An arginine in a loop was the most distinctive residue of this site, a long, positively charged side chain near a short strand and a stretch rich in alanine and proline. It belonged to a carboxypeptidase regulatory-like domain-containing protein from Rubinisphaera, possibly shown here as a single domain.

The target sequence: MRWAAILLLSLFLLPGCGSDAAKPGNLVPASGTINLDGAPLNDGIIALVPQGGGPAITANIKAGNFTLDYSRSASGMPPGTYQVSIRSTVGAATMDAEGNPVEPESRVAERFGDPAQSGLLVTIPEGGTDALILDVSSE

The starting design, a 66-residue minibinder: GKRIEFYLPFNYAFEIYDKKLYIQYDNHEPIEVKDVEELKRIKKKFDVLSEEDYEFLIKWLEKHQQ

Structure prediction before any mutation:
């Protein structure tokens, strides 16, 4: 019961915690680009939360690019519509004088870190895509 | 303020809470990471943690390890 008292991550609020995620029968390629204020977002984490339910999928953003894998052993995504969140920070966390962690400054406006508040939706078509385009802002 | 989360690919996460470090998988309860050697094994096994976050977590564990 530990995690009910500890974590307020949007990715952990999904039903079905504590059991293996169902593996869908139809995964299609999904990749794309992401810009911050009109230029490639150099690094960060993109998260896709399916509107129809199911586990979130996360991937690194590198040099404005991302490629989505359902799991370490399964490439691609189920077709469908996903709410998106983006997290990207300037540098690493630090410690204050008391040894508590201090979060680094975010490159993106705080709303983008919550898939319900980001205003970002993507649709993965039945045939897959390599041309997803996402735009975020620092404000 | 005394809690920080590190989001990682494949729906992995680390969390510092109440002076302890935890790793979480999508389908598992959080597991405490008790020392630097355990963190090194995790970094090697999963390779999901950035070098920046890894260096911070090493330092954090060294400061809080008994």
């Amino acid at each position: 019961m530990r995690w009910a008292a500890i974590l307020l991550l949007s990715l952990f609020l999904l039903p079905g915690c504590g059991s293996d995620a169902a593996k869908p029968g139809n995964l299609v390629p999904a990749s794309g680009t992401i810009n911050l204020d009109g230029a490639p977002l150099n690094d960060g984490i993109i998260a896709l939360v399916p509107q129809g339910g199911g586990p979130a999928i996360t991937a690194n953003i590198k040099a404005g690019n991302f490629t989505l894998d359902y799991s370490r052993s399964a490439s691609g995504m189920p077709p469908g519509t996903y709410q998106v969140s983006i997290r990207s920070t300037v540098g690493a966390a630090t410690m204050d004088a008391e040894g508590n962690p201090v979060e680094p400054e975010s490159r993106v406006a705080e709303r983008f870190g919550d898939p319900a508040q980001s205003g970002l939706l993507v649709t993965i078509p039945e045939g897959g895509t390599d041309a997803l385009i996402l735009d975020v802002s620092s404000e | 303020g005394k809690r920080i989360e590190f989001y990682l690919p494949f729906n992995y996460a680390f969390e510092i809470y109440d002076k302890k470090l935890y790793i979480q998988y999508d389908n598992h309860e959080p597991i405490e990471v008790k020392d630097v050697e355990e963190l090194k094994r995790i970094k090697k096994k999963f390779d999901v943690l950035s070098e920046e976050d890894y260096e911070f977590l090493i330092k954090w564990l060294e400061k809080h390890q008994q």

Every structure and outcome here was computed, and none was checked by experiment. Each mutant was built on the best design so far, the reference, and compared with it.

The first mutant combined F to N at position 10, P to F at position 30 and F to L at position 56. It was predicted to bind far less strongly than the reference. The binder's loop residue F10 had hydrogen-bonded through its backbone to target T58 and rested against D69, S71 and that arginine, R72. Binder P30 had touched target W3, and helical F56 had covered target A93, T94, M95 and P101. The mutant could not be placed reliably, perhaps because losing those aromatic rings removed too much packing surface.

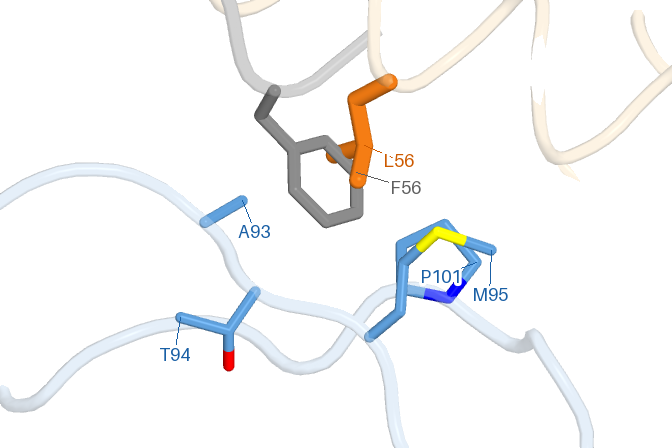
F to L at binder position 56 beside target A93, T94, M95 and P101, with the old side chain gray, the new one orange and target residues blue. Only one of the repeated predictions is pictured each time, with dashes for its possible hydrogen bonds; only those that persist from model to model count as bonds in the text.

Next came F to Y at positions 10 and 46, with K to Y at position 63. The prediction made this binder superior to the reference, and all three edits were carried forward. The pose shifted, but positions 10 and 46 kept their contacts, including the backbone hydrogen bond from 46 to target R72. In the second helix, Y63 added target E98 to the lysine's contacts with M95 and G99. A broad ring may have covered that surface better, though no edit could be credited alone.

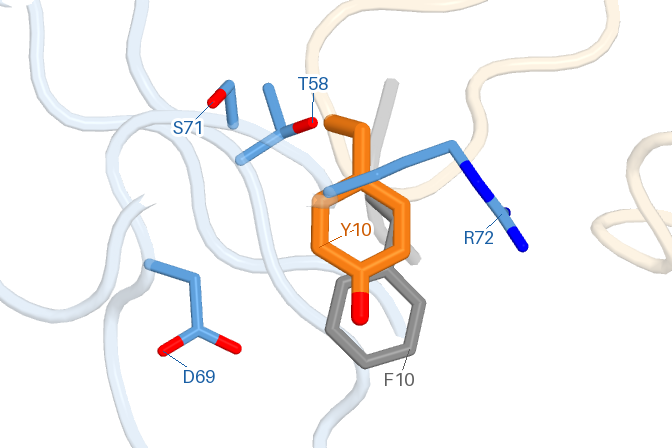
F to Y at binder position 10, with target T58, D69, S71 and R72.

With I to L at position 16, the binder likely ranked below the reference. This second-strand isoleucine had packed against target P101, which leucine only grazed. As the pose moved, binder W60 took over from F56 against P101 and lost its hydrogen bond to the target's G99 backbone. Isoleucine branches close to the backbone, which presumably suited both the strand and the proline.

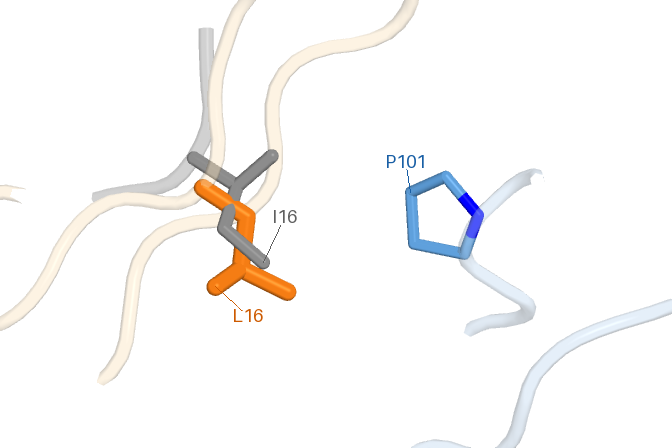
I to L at binder position 16, with target P101.

Another mutant carried Y to W at position 10, D to F at position 26 and E to V at position 38. It was expected to perform far worse than the reference, and no dependable pose emerged. Binder D26 had lain against target P55, while E38, in the first helix, had made no lasting contact. Tryptophan may have been too bulky beside target T58 and R72, but the other edits clouded that reading.

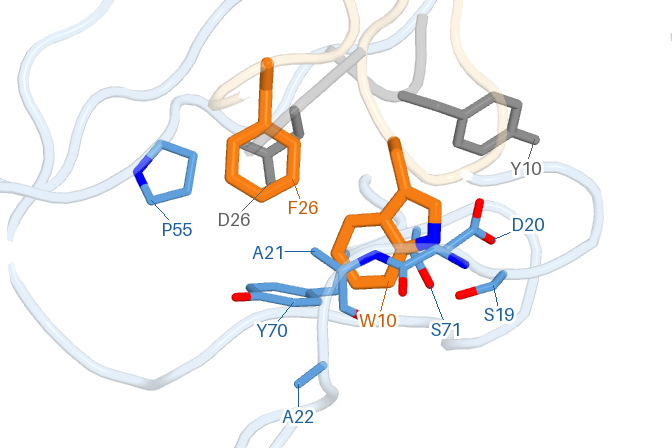
Y to W at binder position 10 and D to F at position 26, laid onto the earlier pose, with target residues including D20, P55, Y70 and S71.

Given P to Y at position 9, N to L at position 11 and Y to R at position 63, the model expected greatly diminished binding. Binder P9 had sat against target A59 and N60, N11 had touched A56 and bonded to T58, and Y63 had covered M95, E98 and G99. The new complex was too uncertain to read. Replacing a rigid proline and a polar asparagine may have unsettled the loop along the target's strand.

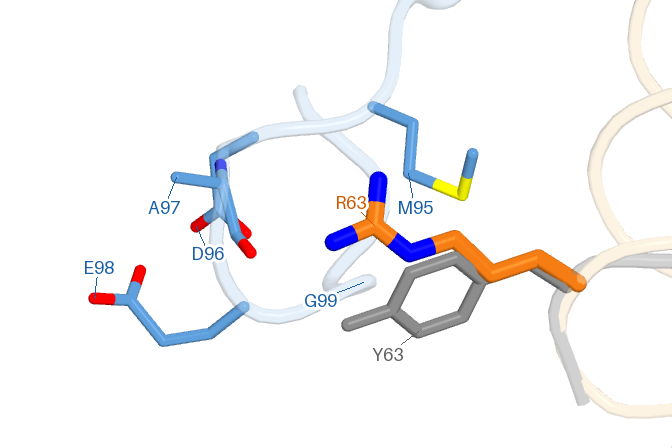
Y to R at binder position 63, laid onto the earlier pose, with target M95 through G99.

The following mutant had K to Y at position 2, I to H at position 4 and Y to N at position 46. Its predicted binding was far weaker than the reference's, with no trustworthy placement. Binder K2 had merely brushed target N100 and P101, but first-strand I4 had packed against P101 and E103, and Y46 had bonded to R72. A more polar histidine was plausibly a poor partner for proline, although its effect was not isolated.

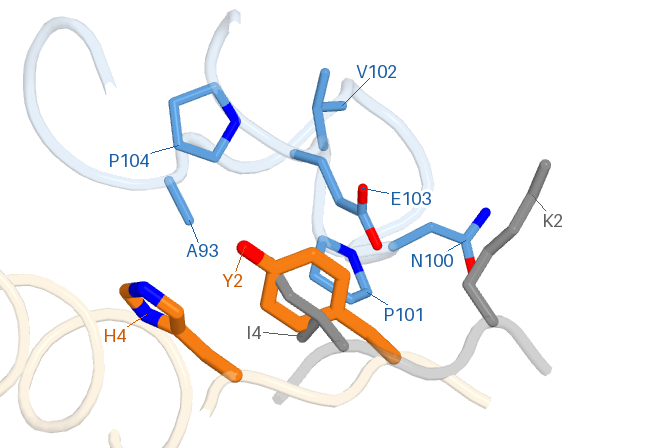
K to Y at binder position 2 and I to H at position 4, laid onto the earlier pose, with target A93 and N100 through P104.

On its own, V to D at position 48 presumably made the binder superior to the reference, and it was kept. Valine in this loop had hardly reached target R72, whereas aspartate formed a salt bridge with it. In the shifted pose, binder Y12 went from packing against R72 to hydrogen-bonding with it, Y46 lost its backbone bond there, and N11 gained a bond to the target's A56 backbone. Pairing opposite charges was the likeliest source of the gain.

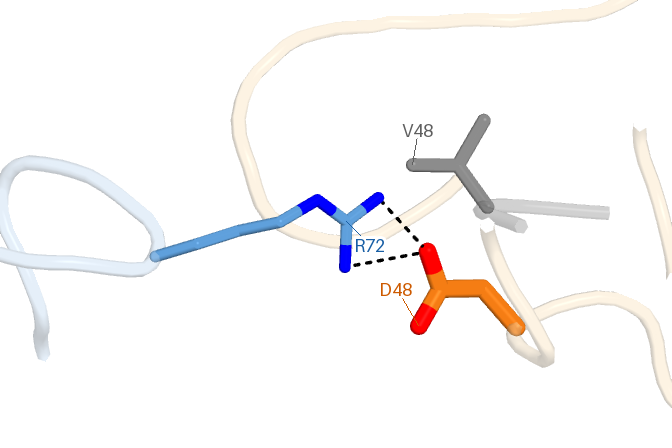
V to D at binder position 48, with target R72.

With G to S at position 1, the binder likely ranked alongside the reference, which stayed in place. Neither terminal residue held on to the target, and losing the contact between binder K2 and target N100 seemed to matter little.

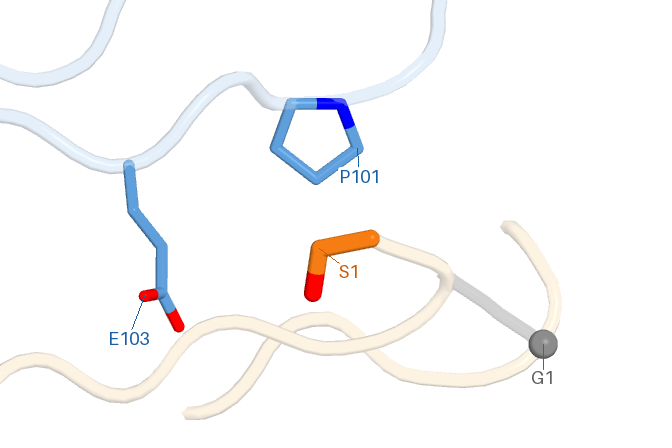
G to S at binder position 1, with the old binder laid onto the new pose, near target P101 and E103.

Then came P to A at position 9, I to V at position 42 and D to P at position 47. This mutant was predicted to perform worse than the reference. Alanine kept proline's contact with target A59 but lost N60. Position 42 stayed clear of the target, while the new P47 skimmed R72 and binder Y46 stopped packing against it. Either lost contact could have contributed.

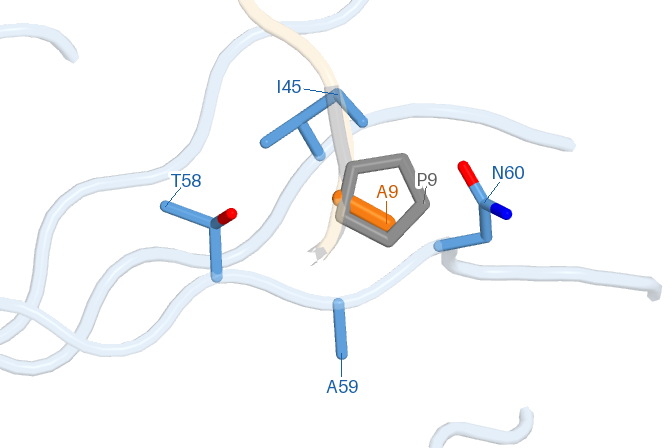
P to A at binder position 9, with target I45, T58, A59 and N60.

Given F to V at position 6, D to G at position 26 and I to V at position 31, the model expected improved binding, and this mutant became the reference. Position 6, in the first strand, gave up target A93, position 26 lost a faint touch on P55, and position 31 stayed out of contact. Binder I4 now reached target A93 and V102. Binder W60 replaced F56 against P101 and lost its bond to G99, a swap also seen with L16, so that was unlikely to explain the gain alone. Removing the ring at position 6 may have let I4 settle closer.

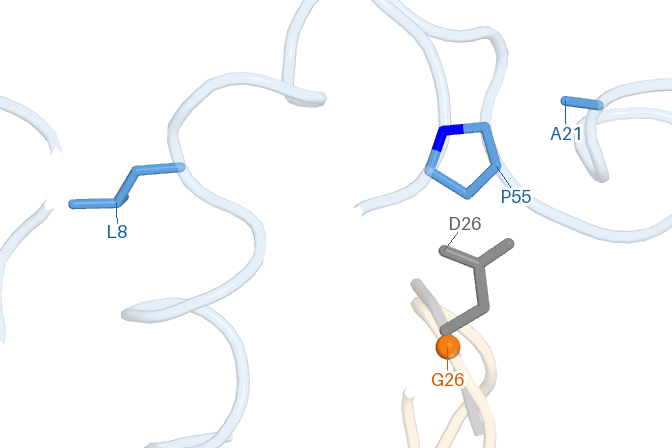
D to G at binder position 26, with target L8, A21 and P55.

The next mutant brought together Y to D at position 12, H to Y at position 28 and W to V at position 60. It was computed to bind far less strongly than the reference. Aspartate lost tyrosine's hydrogen bond to target R72, despite its complementary charge, and position 28 remained out of contact. Valine scarcely met target M95, where tryptophan had covered both M95 and P101. The pose moved, and new hydrogen bonds elsewhere apparently failed to compensate, with binder P9 also leaving target A59 and N60.

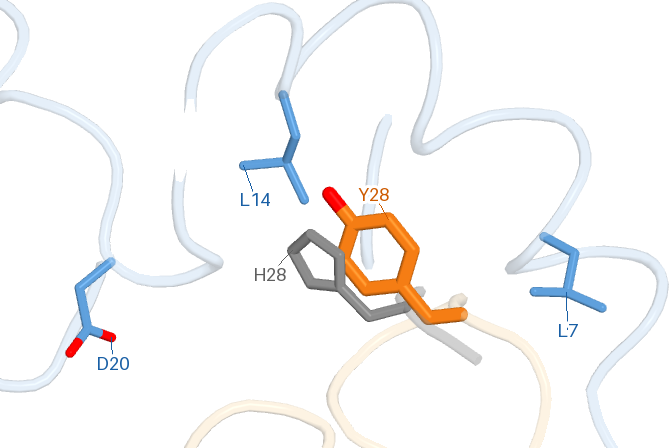
H to Y at binder position 28, with target L7, L14 and D20.

Together, P to E at position 9, N to S at position 27 and D to N at position 48 presumably made the binder far inferior to the reference. No credible pose was found. Binder N27 had only brushed target L13, but the other edits removed the proline against A59 and N60 and the charge paired with R72, which seemed the likelier causes.

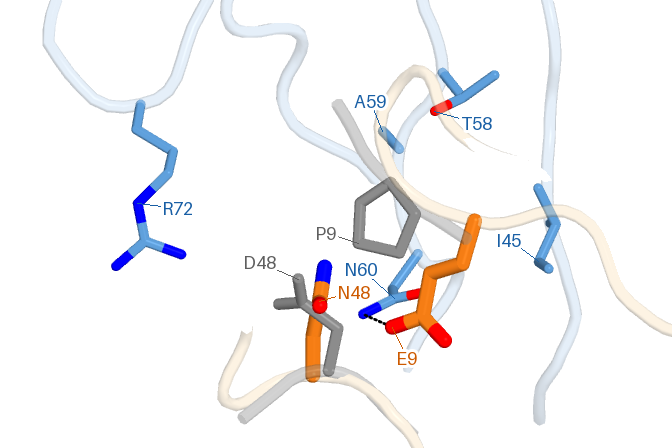
P to E at binder position 9 and D to N at position 48, with target I45, T58, A59, N60 and R72.

With Y to I at position 7, L to F at position 8 and E to M at position 15, the binder likely ranked far below the reference. Position 7 still touched target I45 and R87, and position 8 still bonded to T58, but position 15 lost W3. The shifted pose also separated binder I4 from target V102 and broke the bonds from N11 to A56 and from Y12 to R72. The damage appeared to spread well beyond the edited residues.

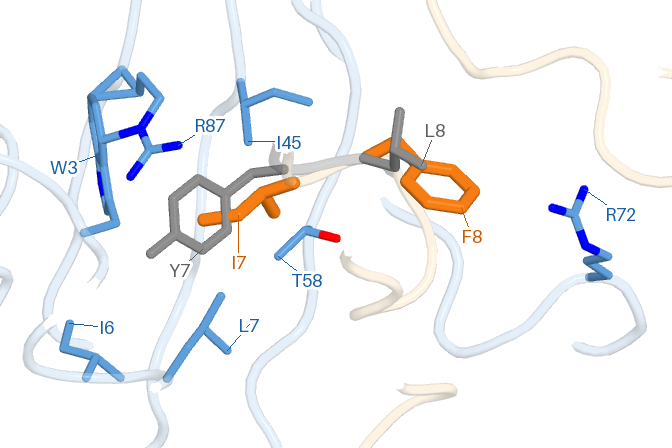
Y to I at binder position 7 and L to F at position 8, with target residues including W3, I45, T58 and R87.

The mutant with F to L at position 14 was expected to perform worse than the reference. Neither side chain made steady contact with the target, yet the pose shifted, and binder I4 lost target V102 while Y12 lost its bond to R72. This second-strand phenylalanine may have supported the binder's own fold.

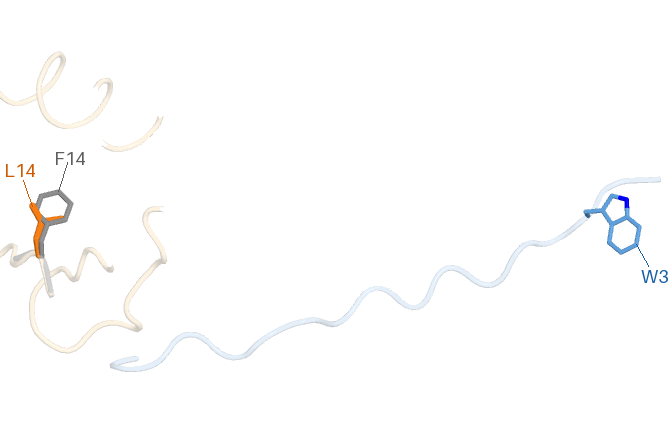
F to L at binder position 14, with target W3.

Given K to E at position 59, the model expected essentially unaltered binding, so the reference stood. In the second helix, glutamate packed against target M95, which lysine had only grazed. Uncharged methionine presumably had little preference between the two charges.

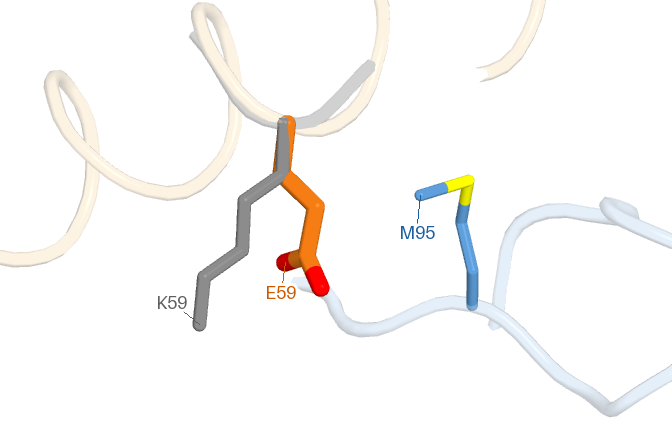
K to E at binder position 59, with target M95.

Another mutant combined N to G at position 11, N to D at position 27 and D to N at position 53. Its predicted binding fell far short of the reference's. Glycine kept the backbone bond to target T58 but lost asparagine's packing and hydrogen bond at A56. Positions 27 and 53 made only glancing contacts before and after. Binder E5 gained a salt bridge with target R87, but I4 lost V102, Y12 its bond to R72, and F56 its hold on M95. A more flexible loop may have loosened the whole interface.

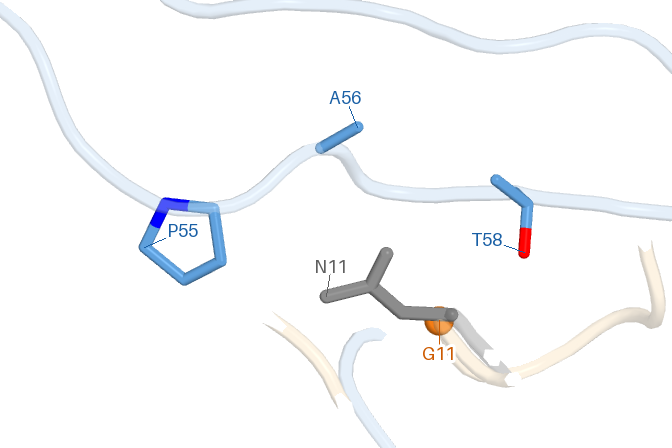
N to G at binder position 11, with target P55, A56 and T58.

The combination of A to V at position 13, N to D at position 27 and P to A at position 30 presumably made the binder inferior to the reference. Only N27 had touched the target, faintly at L13, and none of the replacements did so steadily. The pose shifted, parting binder I16 from target P101 and F56 from M95, though the edited residues' own contacts did not explain why.

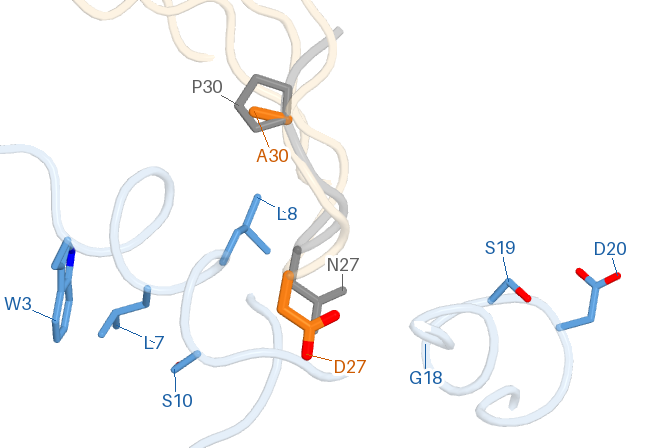
N to D at binder position 27 and P to A at position 30, with target residues including W3, L7, L8 and D20.

The best design overall was therefore the reference carrying V6, Y10, G26, V31, Y46, D48 and Y63. It was predicted to bind far better than the starting design, with a confidently modelled interface.

Its sequence: GKRIEVYLPYNYAFEIYDKKLYIQYGNHEPVEVKDVEELKRIKKKYDDLSEEDYEFLIKWLEYHQQ

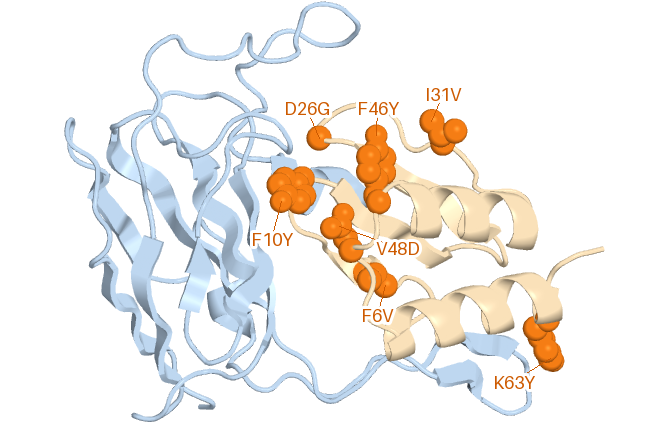
The whole final complex, with the target pale blue, the binder pale orange and side chains that differ from the start as orange spheres.

So what did this target want? The predictions favored an aspartate at binder position 48 to pair with target R72, with tyrosines at 10, 12 and 46 around that arginine. They favored a binder loop at positions 8 to 11 hydrogen-bonded to target T58, with a rigid P9 against A59 and N60, a polar N11 reaching A56, and Y7 next door against I45 and R87. Across the target stretch from A93 to E103, they favored branched isoleucines at binder positions 4 and 16 and aromatic side chains at 56, 60 and 63, with H64 bonding to the G99 backbone.

The clearest edits to avoid were leucine at binder positions 14 and 16, each tested alone. Mutants that replaced P9 or N11, shrank F56 or W60, put asparagine or tryptophan at position 10, or neutralized D48 also fared worse in the predictions, although always alongside other edits.